Designing a nanobody against a PIN family toxin component

How do you grip a surface that mixes greasy side chains with exposed backbone, hydroxyls and charges? Covering the nonpolar parts usually helps, but any polar group that loses its water needs a new partner. That is the problem posed by this site on a putative toxin-antitoxin system toxin component of the PIN family, from Candidatus Amesbacteria. The structures and binding effects here all come from computation, with nothing measured at the bench.

Target: MARVAIDSNVFVSALLFGGKPSACLKLVYEQEIIGITSDPVISETLDVLAKKFKFAIGQLEETRKLIEKNFIKVYPSITLNVSRDPDDNRILETALAGKCEFIITGDTDLLTLKKFKSILILTPSDFLKPLTDTA

Starting nanobody: EVQLVESGGGQVETGGSLRLSCQASGSTSDIEGMAWFRQRPGKEREFVATISFDDDRTTYGSSVKGRFTISRDNAKSTVYLQMNSLKPEDTAVYYCYAKLEDSESWGQGTQVTVSS

The two are predicted to dock like this:
């Protein structure tokens, strides 16, 4: 089973708008792939929902529980400085600690790396292509 | 590219109701979901409601939950915002928003004014 780290922007898009980001989360919920996350990624996700989308405290708690129920939380011990954006480094650290094969993100800065060590960096659409093409 | 046209704005008394519509045109098959935002006088644009096109799941900002309902025509890329129990604080320009995989689109906005 593939091990994937999901970036905060994909969580936010899935929770609010559905689409390909939501399809990626569904694979984790249905245990077809192994979702890997960390406290920094969860915190960034909740911060966006609170500040930009005005989620109430109860909604934030429900979101946290949903993620923690379905994802394996890792605790990275290595601090990276690959990207100038600290949040981008947090998802890279998470994927390394979780021994992930993929990072799923909408962030163009991360996507331009294409690969970090042996970890492929893909959009939700690109991650899903083999699944939708073989249907 | 997707173009969004809002309609249904206007003036209404406190406690009244209005229904906003947003018609999407262009590459509408690429839309993942649609939303309403608003900009109250002197405030930043804020989230109101969203609807996901894959399962019609809805989410609301805390200030409108229970009073506003977002919905869509199942066969079309048209969304509605039913606004009930309107308050003067709901006075704002309401913007339609569409999220696509790689981009987003905004309408030009429609004015809603709630008088005392």
């Amino acid at each position: 089973m593939a091990r994937v780290a999901i970036d905060s922007n994909v969580f936010v898009s899935a929770l609010l708008f559905g689409g390909k980001p939501s399809a990626c989360l569904k694979l984790v919920y249905e245990q077809e792939i192994i979702g890997i996350t960390s406290d920094p990624v969860i915190s960034e996700t909740l911060d966006v929902l609170a500040k930009k989308f005005k989620f109430a405290i109860g909604q934030l708690e429900e979101t946290r529980k949903l993620i923690e129920k379905n994802f394996i939380k890792v605790y990275p011990s290595i601090t990276l400085n690959v990207s100038r954006d600290p949040d981008d480094n947090r998802i890279l650290e998470t994927a390394l600690a979780g021994k992930c094969e993929f990072i799923i993100t909408g962030d163009t800065d991360l996507l331009t790396l294409k690969k970090f060590k042996s970890i492929l960096i893909l959009t939700p659409s690109d991650f899903l292509k083999p699944l939708t093409d073989t249907a | 590219e997707v173009q969004l046209v809002e309609s249904g704005g206007g003036q209404v008394e406190t406690g009244g109701s209005l229904r906003l519509s947003c018609q999407a045109s262009g590459s509408t098959s690429d839309i993942e979901g649609m939303a309403w935002f608003r900009q109250r006088p002197g405030k930043e644009r804020e989230f109101v409601a969203t609807i996901s096109f894959d399962d019609d799941r809805t989410t609301y900002g805390s200030s409108v939950k229970g009073r506003f309902t977002i919905s869509r025509d199942n066969a079309k890329s048209t969304v509605y915002l039913q606004m009930n129990s309107l308050k003067p604080e709901d006075t704002a320009v309401y913007y339609c928003y569409a999220k696509l995989e790689d981009s987003e689109s905004w309408g030009q906005g429609t004015q809603v004014t709630v008088s005392s």

Numbering is sequential along each chain, with no antibody scheme applied. Every change is in the nanobody, and each mutant is compared with the baseline, the best design so far.

Mutant 1. Glu101→Tyr alters a CDR3 residue that hydrogen bonds to and rests against target Ser125. Predicted binding gets worse. The tyrosine still touches Ser125 but bonds to target Thr123 instead, so a bulky ring seems a poor substitute for the carboxylate.

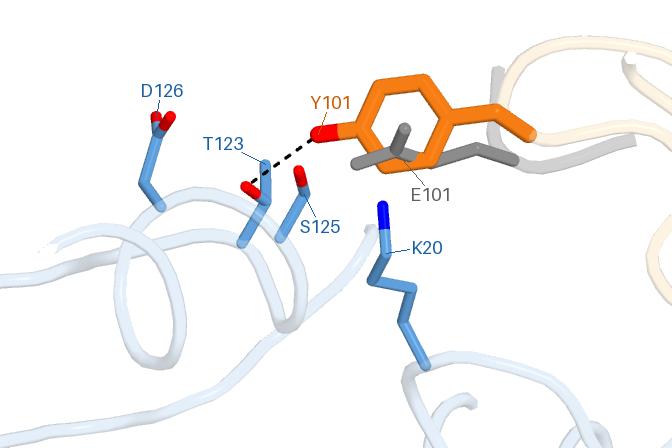
Glu101→Tyr near target Thr123 and Ser125, with the old side chain gray, the new one orange and target residues blue. Here and below, any dashes link polar atoms that lie close in one sampled model; the text goes by what most predictions agree on, which may be fewer bonds.

Mutant 2. This combines Thr50→Ser and Arg57→Ile in CDR2 with Tyr97→Phe and Glu101→Gly in CDR3. On the target, Thr50 contacts Leu16 and Phe17, Arg57 bonds to the Ala14 and Leu15 backbone, Tyr97 touches Phe17, and Glu101 holds Ser125. Modelled affinity falls. Ser50 keeps a backbone bond to Leu16 but loses its packing, Phe97 still meets Phe17, and Ile57 and Gly101 make no lasting contact. Several losses could be responsible.

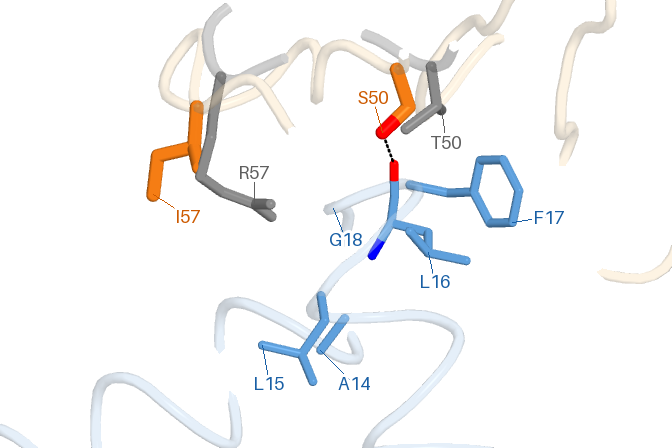
Thr50→Ser and Arg57→Ile beside target Ala14 through Gly18.

Mutant 3. Glu32→Asp shortens a CDR1 side chain lying against target Gly19. Once it is made, the predicted interaction is about as strong as before. Aspartate keeps both the contact and the charge, so the extra methylene apparently adds little.

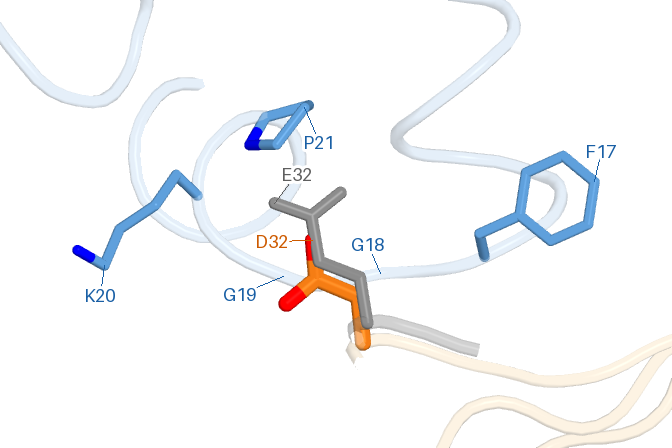
Glu32→Asp beside the target stretch from Phe17 to Pro21.

Mutant 4. Glu32→Pro replaces the same neighbor of target Gly19. Computed binding after this change is reduced. Proline touches target Phe17 instead, and binder Thr50 loses its packing against target Leu16. The rigid ring may disturb how the loops sit.

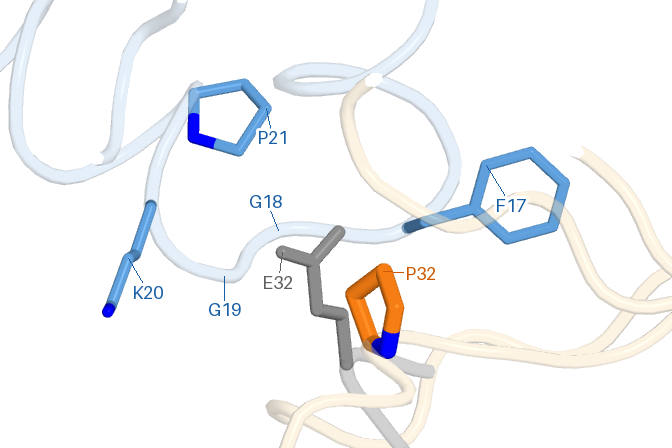
Glu32→Pro with target Phe17, Gly19 and their neighbors.

Mutant 5. Lys99→Val swaps a CDR3 lysine resting on target Phe17 for a short, branched hydrocarbon. This binder is predicted to be weaker than the baseline. Valine also touches Phe17, so the contacts offer no explanation, though extra hydrophobicity is evidently not enough.

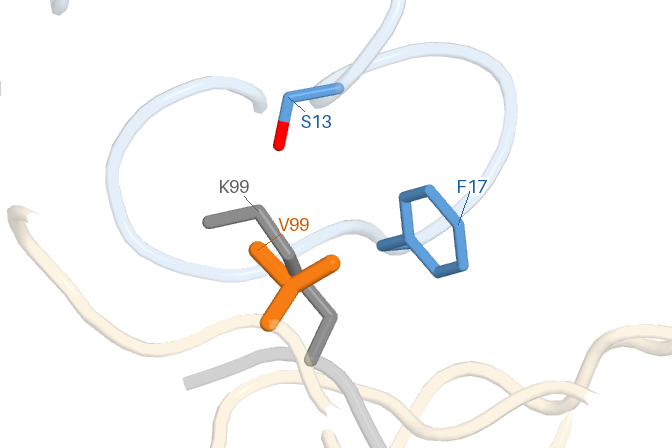
Lys99→Val near target Ser13 and Phe17.

Mutant 6. Lys99→Asp reverses the charge of that lysine on target Phe17. Here, predicted binding gets better. Aspartate keeps the Phe17 contact and adds a hydrogen bond to target Ser13, which valine cannot offer and which plausibly explains the gain. The pose also shifts: binder Glu32 moves from target Gly19 to Pro21, framework Phe37 reaches target Lys52, and binder Thr50 lets go of target Leu16. This becomes the baseline.

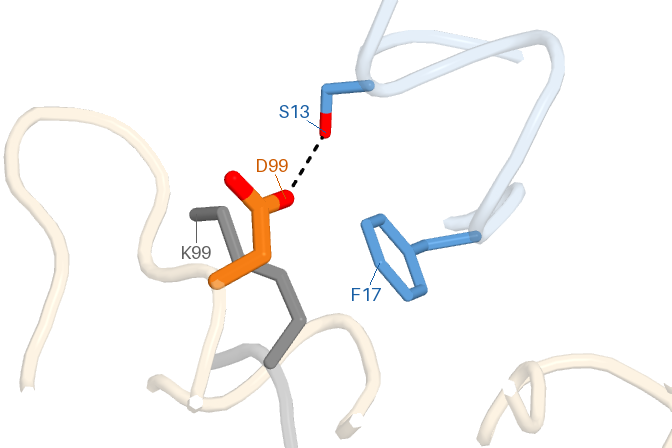
Lys99→Asp with target Ser13 and Phe17.

Mutant 7. Tyr97→Arg replaces a CDR3 ring that now lies against target Phe17 and Lys52. Modelled affinity falls sharply. No reliable pose emerges, so I can only infer that a positive charge is unwelcome beside that lysine.

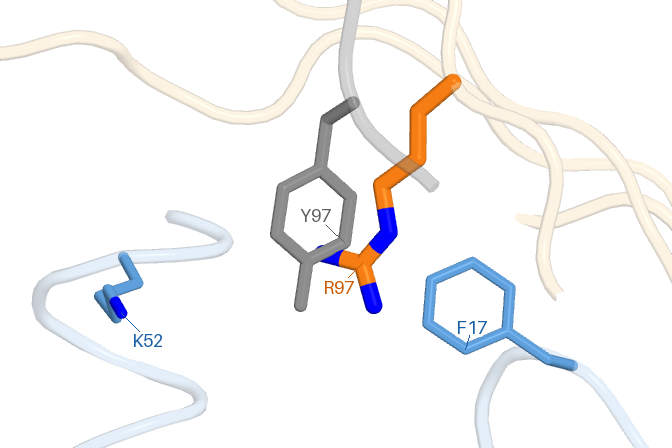
Tyr97→Arg near target Phe17 and Lys52.

Mutant 8. Asp54→Gln lengthens and neutralizes a CDR2 residue touching target Gly18. With that change made, the predicted interaction is weakened. Glutamine lies against target Gly19 instead, and may be too long to fit comfortably by this glycine loop.

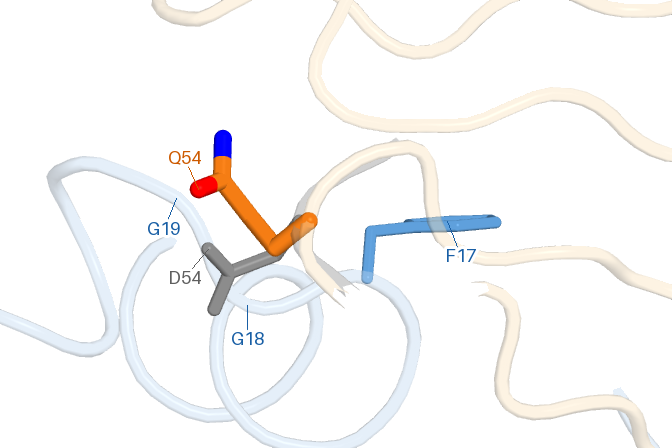
Asp54→Gln beside target Phe17, Gly18 and Gly19.

Mutant 9. Glu32→Tyr removes a carboxylate that, in the current pose, bonds to the backbone of target Lys20 while the residue touches Pro21. Computed binding is improved. Tyrosine gives up that bond but spans target Ser13 and Pro21, and binder Glu101 gains a hydrogen bond to target Ser125. Aromatic rings pack well on proline, and this one probably covers surface that aspartate or proline could not. The change is carried forward.

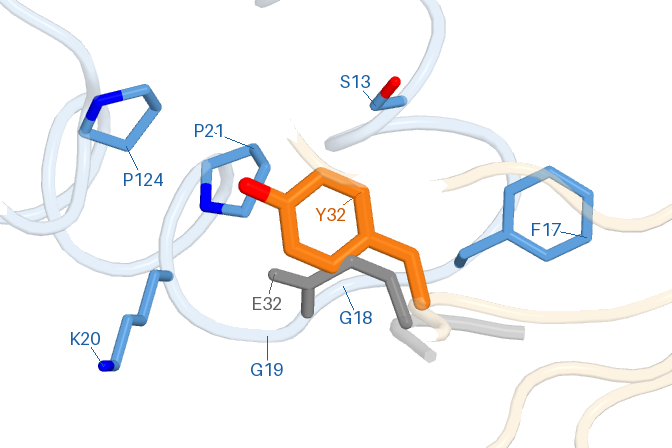
Glu32→Tyr among target Ser13, Phe17, Pro21 and Pro124.

Mutant 10. The changes are Gly33→Glu in CDR1, Ser52→Ile in CDR2, and Glu101→Gln and Ser103→Arg in CDR3. Gly33 grazes target Phe17, binder Ser52 bonds to that residue's backbone, Glu101 grips target Thr123 through Ser125, and Ser103 brushes target Gly106. This binder is predicted to be far weaker, with no trustworthy pose. Crowding around Phe17 and lost hydrogen bonds are both plausible, but no single change can be blamed.

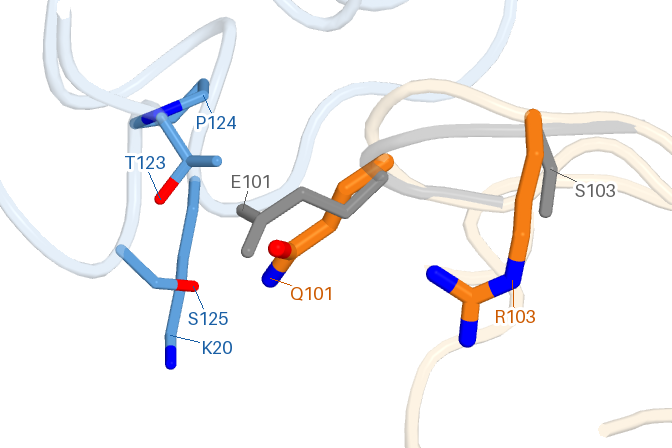
Glu101→Gln and Ser103→Arg, overlaid on the baseline pose, near target Thr123, Pro124 and Ser125.

Mutant 11. Glu101→Ser trims the residue that bonds to target Thr123 and Ser125 and lies against Pro124. Predicted binding gets much worse. Serine makes no lasting contact, and the interface rearranges, with binder Tyr32 leaving target Ser13. Glutamate's reach and hydrogen bonding appear to anchor this end of the site.

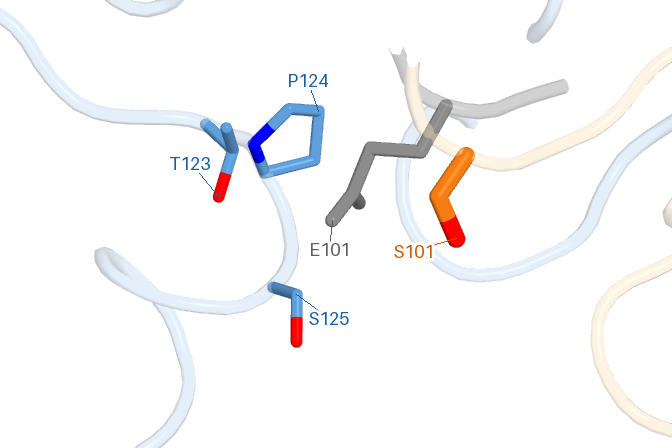
Glu101→Ser opposite target Thr123, Pro124 and Ser125.

Mutant 12. Asp54→Ser and Asp56→Gly in CDR2 join Glu101→Asp and Asp102→Arg in CDR3. Asp54 touches target Gly19, Asp56 has no steady partner, Glu101 holds target Thr123 through Ser125, and Asp102 touches target Thr108. Modelled affinity holds roughly steady. Ser54 bonds to the target backbone at Phe17 and Gly19, and Arg102 meets target Leu111. The shorter Asp101 loses Pro124 and the bond to the Ser125 side chain, so gains and losses may cancel. The baseline stays.

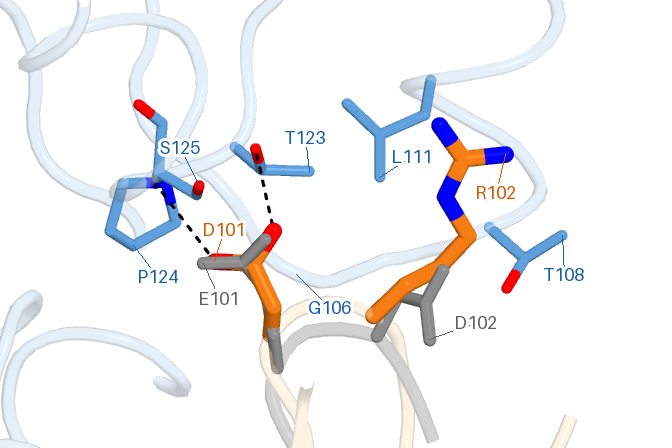
Glu101→Asp and Asp102→Arg near target Thr108, Leu111, Thr123 and Ser125.

Mutant 13. Tyr97→His puts a smaller ring where tyrosine rests on target Lys52. The predicted interaction is weakened. Histidine only grazes the lysine, suggesting that the larger ring supplies useful packing.

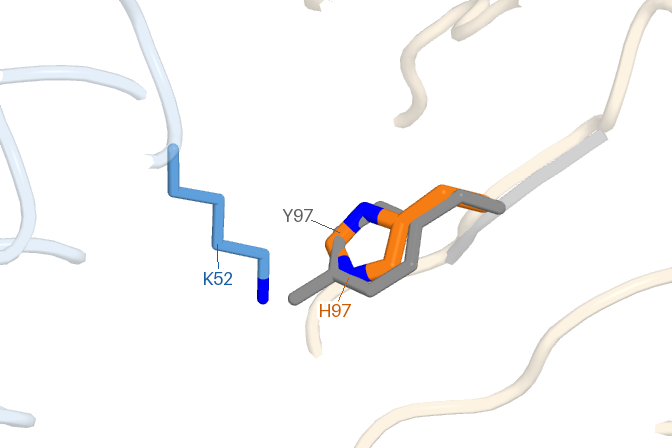
Tyr97→His beside target Lys52.

Mutant 14. Asp54→Ser, Asp56→Gly and Asp102→Arg return, this time with Leu100→Ala in CDR3. Asp54 and Asp102 touch target Gly19 and Thr108 respectively, while Asp56 and Leu100 have no steady partners. Computed binding is improved, and all four changes enter the baseline. Ser54 bonds to the backbone of target Phe17. Arg102 forms a salt bridge with target Asp126, a backbone hydrogen bond with Thr108, and packing against Leu111 and Thr123, although binder Glu101 loses its Thr123 bond. Gly56 and Ala100 stay out of contact. The charge pairing is an attractive explanation, but it is not isolated, and the difference from mutant 12 could reflect keeping Glu101, adding Ala100, or both.

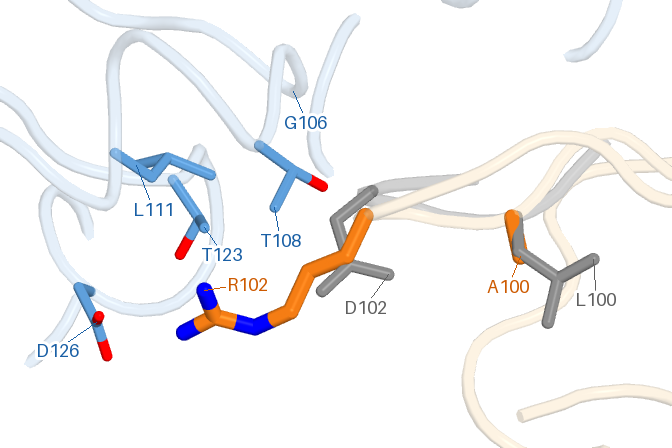
Asp102→Arg and Leu100→Ala near target Thr108, Leu111, Thr123 and Asp126.

Mutant 15. Thr50→Val exchanges a hydroxyl for a methyl on a residue touching target Phe17. This binder is predicted to be weaker than the baseline. Valine keeps that contact, so the interface contacts leave the result unexplained.

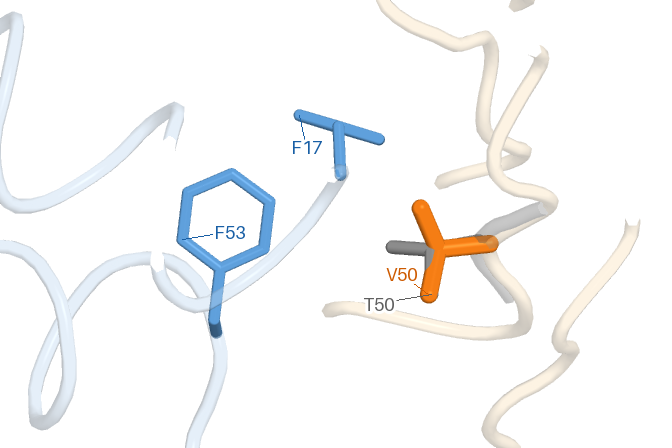
Thr50→Val near target Phe17 and Phe53.

Mutant 16. Tyr97→Arg is tried on the current baseline, where the tyrosine lies against target Phe53. Predicted binding gets much worse. Arginine lands close to the like charge of target Lys52, and binder Asp99 loses its bond to target Ser13. Repulsion plus lost ring packing would fit both this result and mutant 7.

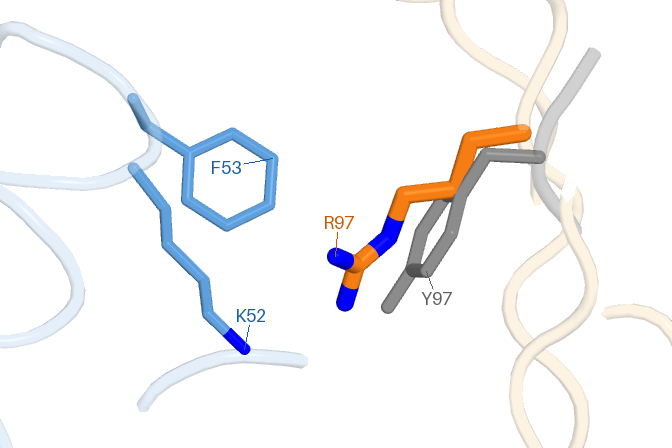
Tyr97→Arg with target Lys52 and Phe53.

The best design overall is mutant 14, predicted to bind far better than the start. It carries Glu32→Tyr, Asp54→Ser, Asp56→Gly, Lys99→Asp, Leu100→Ala and Asp102→Arg.

Final nanobody: EVQLVESGGGQVETGGSLRLSCQASGSTSDIYGMAWFRQRPGKEREFVATISFSDGRTTYGSSVKGRFTISRDNAKSTVYLQMNSLKPEDTAVYYCYADAERSESWGQGTQVTVSS

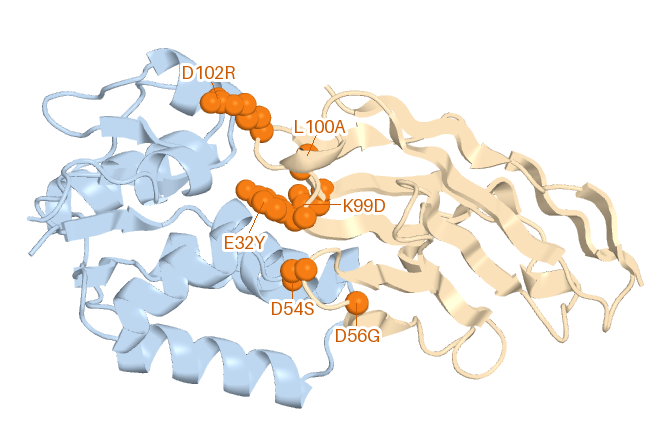
The final complex, with the target pale blue, the binder pale orange and side chains that differ from the start as orange spheres.

So what does this target want? The predictions favor surrounding its Phe17 with a mix of packing and hydrogen bonds. On the binder, that means an aromatic at 32 that also covers target Pro21, threonine at 50, and aspartate at 99 to bond with target Ser13. Binder Ser52, Ser54 and Arg57 pair with the target backbone from Leu15 to Phe17, though their individual contributions remain untested.

Around target Lys52 and Phe53, the favored model places binder Phe37, Phe47 and Tyr97, with Glu104 forming a salt bridge to the lysine. At the other end, the predictions favor a full-length glutamate at 101 for target Thr123 through Ser125 and, less certainly, arginine at 102 for target Asp126. They argue most strongly against a positive charge at 97 or a short serine at 101, and also against proline at 32, glutamine at 54, and valine at 50 or 99.